# Reading the interface between a minibinder and TsaE

Our starting design is an 87-residue minibinder that lays its second and third helices against TsaE, a tRNA threonylcarbamoyladenosine biosynthesis protein from Haemophilus influenzae. All structures and binding changes here are computed, and none has been checked by measurement.

Target: MESLTQYIPDEFSMLRFGKKFAEILLKLHTEKAIMVYLNGDLGAGKTTLTRGMLQGIGHQGNVKSPTYTLVEEYNIAGKMIYHFDLYRLADPEELEFMGIRDYFNTDSICLIEWSEKGQGILPEADILVNIDYYDDARNIELIAQTNLGKNIISAFSN

Starting binder: MAPIFADILDEVQERLAGQLSPAVYRRLRALRKNVLRKFREARGSERRERRILRIGIKVAAHILGDQHEAVLEEVAAEARAKHGYHD

In silico complex, binder last:
Amino acid sequence: MESLTQYIPDEFSMLRFGKKFAEILLKLHTEKAIMVYLNGDLGAGKTTLTRGMLQGIGHQGNVKSPTYTLVEEYNIAGKMIYHFDLYRLADPEELEFMGIRDYFNTDSICLIEWSEKGQGILPEADILVNIDYYDDARNIELIAQTNLGKNIISAFSN
Amino acid sequence: MAPIFADILDEVQERLAGQLSPAVYRRLRALRKNVLRKFREARGSERRERRILRIGIKVAAHILGDQHEAVLEEVAAEARAKHGYHD
């Protein structure tokens, strides 16, 4: 399965989808980070989905997009999860100075908002998450970019 | 310009002692390592070193957070003045 589309009628549905998505990712054991690109306009729901993912698998506390700090790290159930917001990134080389390549070479999950800002430094996505408006609701499209991405989408169907 | 960057990180950590999490210390340590490597790769090029210093300070700001931006700016200005650096 190379893609999946899901209708999301409200915020609670977004949070539930996020929890299911994170539960699937948490079960995977990889040599390199699972790369998840979160696409959508401002206000589309990228951070809400991320909050549903992190809180849904046990994060205690608020989840906000790290627009100033660019990356926030979470350790949940022994898994490192890195949430990026690259909206304010001025030079992709800043990511290299931060040493984020180490994040990519471990058994971790990278959730990346505004990933185009980091083009040239970021690894290719395993899965793209496109969040689009559908009236007052949203449609989420998951698009696999790698075999790992295909396995993730297939797990949604089980 | 490696001495300027090293002075900045040392002084910021001293002034903010007790206010920084273990994660921030780890990220500053990684930043120092990466910046020093970049200075070595610049091979004495003043233009490249000025860029490395500017980016290094900006990344330090991201790591420290906006609540410490004023301290970082003050420390950076003091370190540049100590070393006779003009941007």

The binder's Leu31, Asn34, Val35, Lys38, Ile52, Ile55 and Val59 surround Phe97 on a target helix. Nearby, binder Lys38 and Arg51 pair with the target's acidic Asp91, Glu93 and Glu96. Binder His62 and Asp66 meet the target loop carrying Tyr68, while binder Arg26 pairs with Glu73 on a target strand. Below, residues belong to the binder unless assigned to the target.

## 1. Positions 35, 38, 59 and 62

Do we gain or lose affinity by changing valine 35 to phenylalanine, lysine 38 to tryptophan, valine 59 to asparagine and histidine 62 to asparagine? We lose a great deal, by prediction.

The original residues contact target Phe97, its acidic neighbours and the Tyr68 loop. The mutant cannot be placed reliably, so crowding and lost charge pairing are only plausible causes. The start remains our baseline.

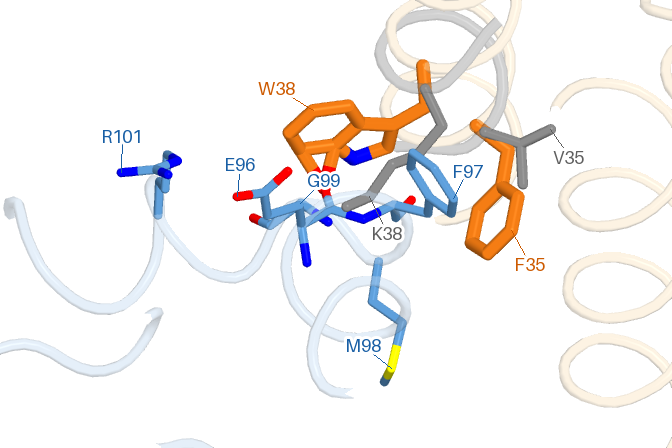
Lysine 38 to tryptophan and valine 35 to phenylalanine near target Glu96 and Phe97, with the old binder overlaid on the new pose (old side chains gray, new orange, target blue). Each close-up shows one of several predicted models, with close polar atoms joined by dashes; the text goes by what most predictions agree on, which may be fewer bonds.

## 2. Positions 52, 58 and 66

Would changing isoleucine 52 to valine, lysine 58 to arginine and aspartate 66 to proline hurt binding? No, it is predicted to help.

Lys58 simply rests against target Glu94, whereas Arg58 adds a salt bridge to it and reaches target Ala90. Val52 and Pro66 keep their predecessors' contacts, though His62 loses target Met98. Arginine's broad charged group may explain the gain, but it is not tested alone. All three replacements enter the baseline.

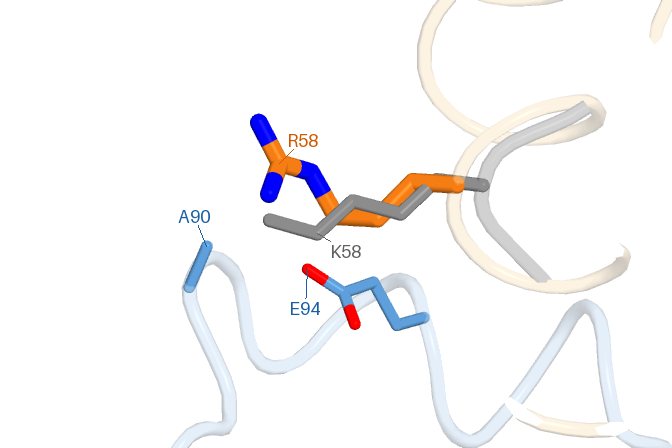
Lysine 58 to arginine beside target Ala90 and Glu94.

## 3. Positions 34, 36 and 66

Will binding worsen with asparagine 34 to tyrosine, leucine 36 to isoleucine and proline 66 to glutamate? No, it is modelled as about equal.

Tyr34 trades a hydrogen bond to the target's Phe97 backbone for one to target Glu96, which loses its salt bridge with Lys38. These changes may cancel. Position 36 still lacks a lasting contact, and Glu66 still meets target Tyr68. The baseline stands.

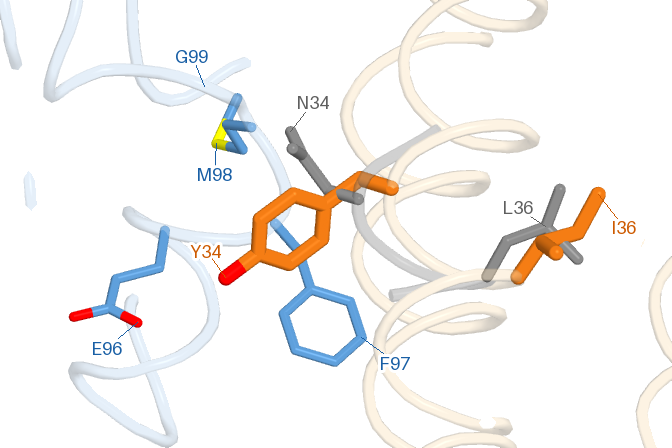
Asparagine 34 to tyrosine and leucine 36 to isoleucine, with target Glu96 and Phe97.

## 4. Positions 34, 52 and 61

Do asparagine 34 to glutamine, valine 52 to alanine and alanine 61 to glycine make a better binder? No, a poorer one is predicted, so we leave them behind.

Gln34 shifts its hydrogen bond to the target's Glu96 backbone, and Arg37 gains a salt bridge with that residue. Ala52 still touches target Phe97. The contacts do not readily explain the decline.

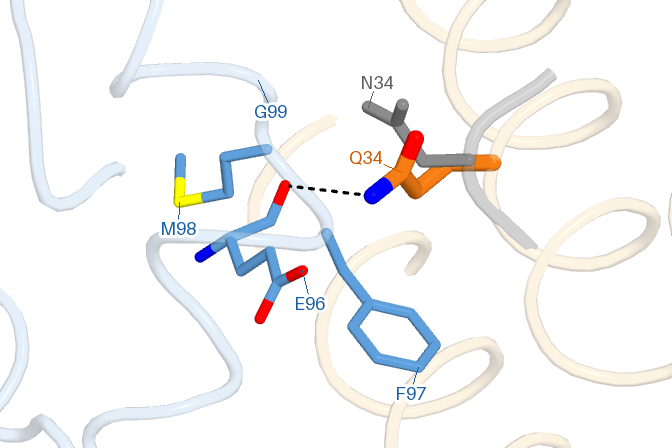
Asparagine 34 to glutamine near target Glu96 and Phe97.

## 5. Positions 26, 27, 31 and 34

Which way does affinity move with arginine 26 to tyrosine, arginine 27 to leucine, leucine 31 to isoleucine and asparagine 34 to valine? Sharply downward, by prediction.

The replaced residues give up a salt bridge to target Glu73 and hydrogen bonds to the target backbone at Thr69 and Phe97. Ile31 and Val34 still touch that phenylalanine, and other contacts rearrange. New salt bridges from Arg48 and Glu69 apparently cannot compensate. We keep the baseline.

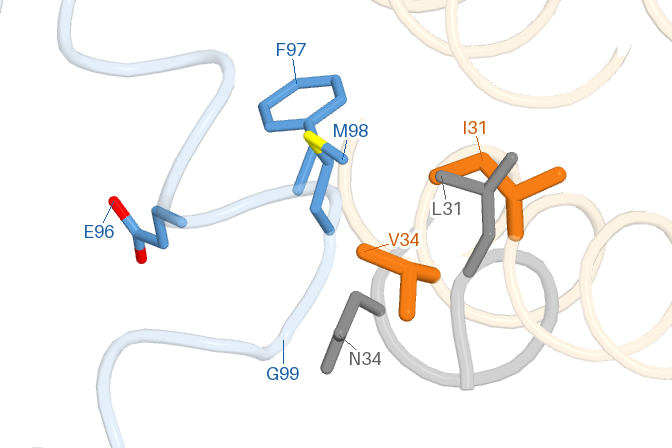
Asparagine 34 to valine and leucine 31 to isoleucine near target Phe97 and Met98.

## 6. Position 31

Is leucine 31 to asparagine worth making for tighter binding? No, it is expected to bind worse, and we discard it.

Leucine sits against target Phe97, while asparagine only grazes it. This lone replacement suggests that the aromatic ring needs close, nonpolar company here.

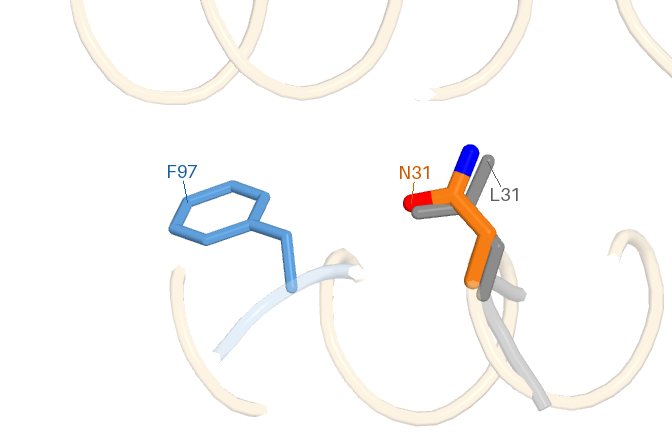
Leucine 31 to asparagine beside target Phe97.

## 7. Positions 34, 51, 56 and 62

Is affinity gained or lost with asparagine 34 to lysine, arginine 51 to valine, glycine 56 to tryptophan and histidine 62 to methionine? Much of the predicted affinity is lost, and the baseline holds.

No trustworthy bound arrangement emerges, so we can only reason from chemistry. Valine cannot reproduce Arg51's salt bridges, methionine is a poor substitute for hydrogen-bonding His62, and tryptophan may not fit where Gly56 skirts target Phe97.

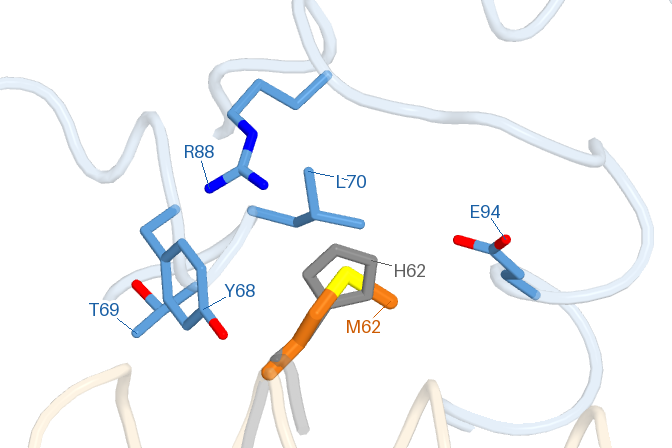
Histidine 62 to methionine near target Tyr68, Thr69, Leu70 and Glu94.

## 8. Positions 34, 58, 61 and 69

Would asparagine 34 to methionine, arginine 58 to alanine, alanine 61 to phenylalanine and glutamate 69 to valine weaken binding? Yes, that is the prediction.

Met34 touches target Phe97 without the backbone hydrogen bond, and Ala58 cannot form the salt bridge to target Glu94. Positions 61 and 69 lose only faint contact with target Tyr68, making the polar losses likelier causes. Nothing carries forward.

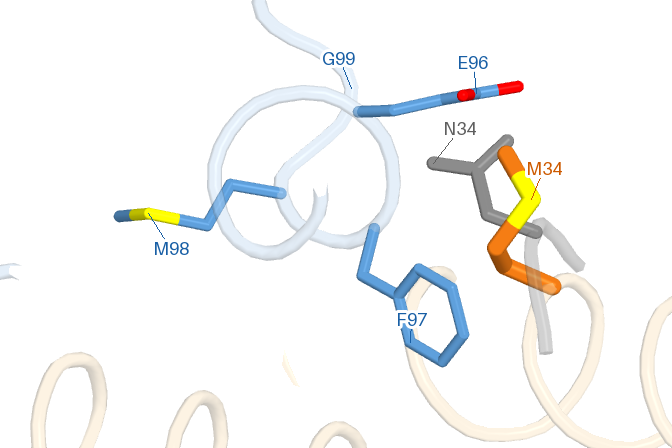
Asparagine 34 to methionine near target Glu96 and Phe97.

## 9. Position 35

Is the valine 35 to alanine mutant going to bind worse? No, it is modelled as slightly better and becomes the baseline.

Alanine still touches target Phe97, and Lys38 now also lies against target Glu93. Perhaps the smaller, helix-friendly residue lets the surfaces settle together more comfortably.

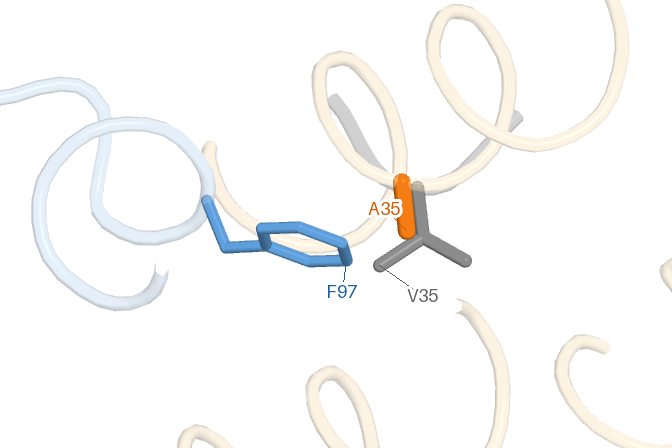
Valine 35 to alanine beside target Phe97.

## 10. Positions 31, 38, 58 and 62

Do we get a better binder from leucine 31 to tyrosine, lysine 38 to asparagine, arginine 58 to tyrosine and histidine 62 to tryptophan? No, the prediction is far poorer, and we keep none of them.

Two positive charges facing target glutamates disappear, and three bulky rings enter the interface. Either could be costly, but the mutant's placement is too uncertain to read new contacts.

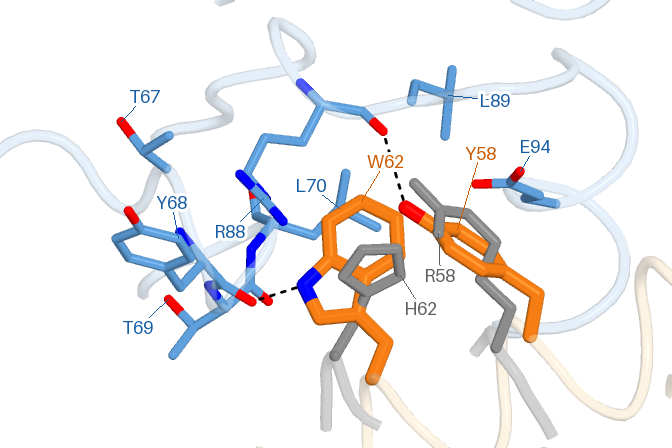
Histidine 62 to tryptophan and arginine 58 to tyrosine near target Tyr68, Arg88 and Glu94.

## 11. Position 38

In which direction does lysine 38 to glutamine shift affinity? Downward, as computed, so lysine stays.

Glutamine keeps contact with target Phe97 but loses the salt bridges to target Glu93 and Glu96. Lysine seems to do two jobs: its carbon chain covers the ring while its charged tip engages the acids.

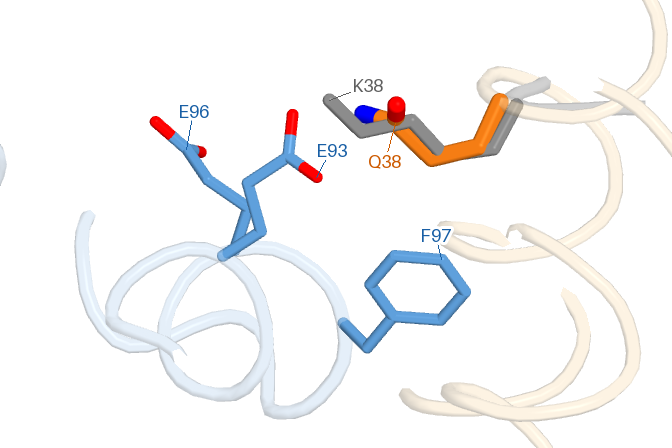
Lysine 38 to glutamine with target Glu93, Glu96 and Phe97.

## 12. Positions 51, 55 and 66

For tighter binding, should we synthesize a mutant with arginine 51 to asparagine, isoleucine 55 to arginine and proline 66 to leucine? No, it is expected to bind worse.

Asn51 abandons target Asp91 and Glu93. Arg55 recovers the first salt bridge but leaves target Glu94, which also loses its hydrogen bond from His62. Leu66 still meets target Tyr68. Relocating the charge seems a poor trade, and the baseline remains.

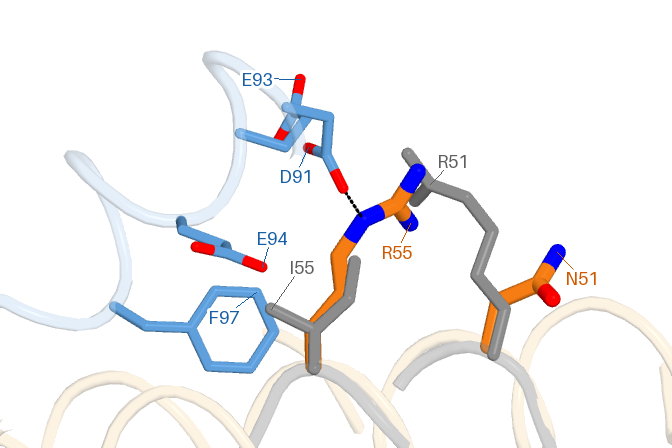
Isoleucine 55 to arginine and arginine 51 to asparagine with target Asp91, Glu93, Glu94 and Phe97.

## 13. Positions 26, 31 and 61

Does a mutant with arginine 26 to tyrosine, leucine 31 to tryptophan and alanine 61 to phenylalanine gain or lose affinity? It loses heavily in the prediction and is set aside.

Tyr26 forfeits the salt bridge to target Glu73. Despite its size, Trp31 only brushes target Phe97, whose backbone also loses its hydrogen bond with Asn34. A larger side chain does not guarantee closer packing.

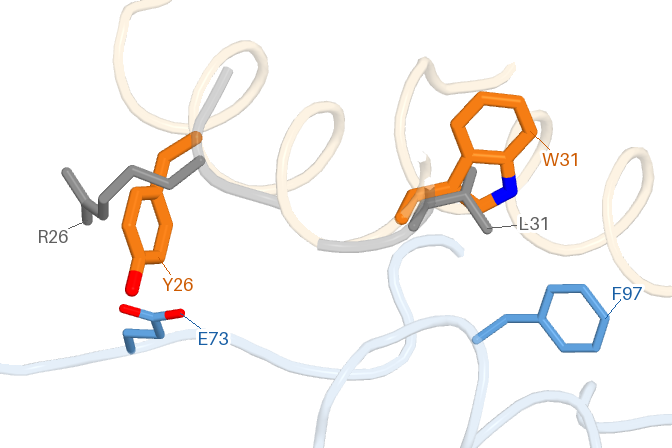
Arginine 26 to tyrosine and leucine 31 to tryptophan with target Glu73 and Phe97.

## 14. Positions 5, 23, 61 and 69

Would phenylalanine 5 to methionine, alanine 23 to valine, alanine 61 to glycine and glutamate 69 to alanine hurt binding? No, they are predicted to help, and all four join the baseline.

Val23 gains contact with target Glu73. Arg27 forms a salt bridge to that glutamate and moves its backbone hydrogen bond from target Thr69 to Val71. These gains may outweigh Glu69's lost hydrogen bond to target Tyr68. Met5 and Gly61 make little or no contact, though no replacement is isolated.

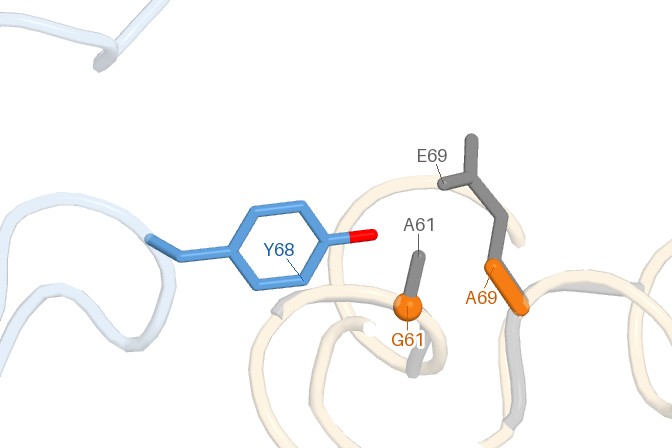
Glutamate 69 to alanine and alanine 61 to glycine near target Tyr68.

## What does this target want?

The best design combines mutants 2, 9 and 14. Its interface is confidently modelled, and it is predicted to bind far better than the start.

Final binder: MAPIMADILDEVQERLAGQLSPVVYRRLRALRKNALRKFREARGSERRERRVLRIGIRVAGHILGPQHAAVLEEVAAEARAKHGYHD

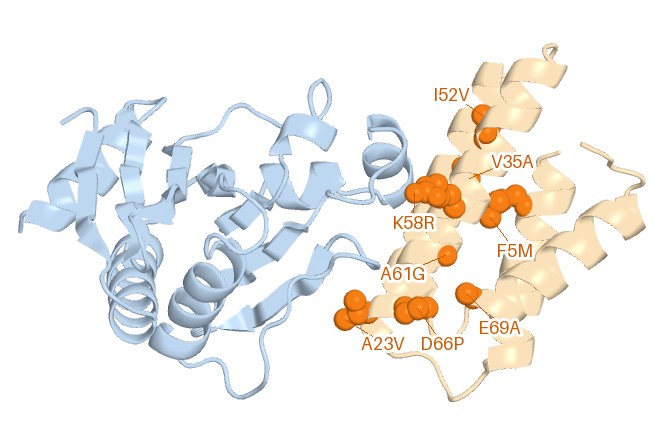
The final complex, with target pale blue, binder pale orange and side chains differing from the start as orange spheres.

The predictions favor a fitted nonpolar pocket around target Phe97, built from Leu31, Ala35, Val52, Ile55 and Val59. Around it, they favor positive charge facing the target's acids: Lys38, Arg51 and Arg58 near the pocket, and Arg26 and Arg27, alongside Val23, at target Glu73. Asn34 and His62 supply hydrogen bonds to the target backbone, although a mutant carrying Tyr34 holds level.

Only positions 31, 35 and 38 are tested singly, so the other preferences are less certain. On this evidence, avoid making position 31 polar, removing the positive charges or crowding the interface with several large aromatic side chains.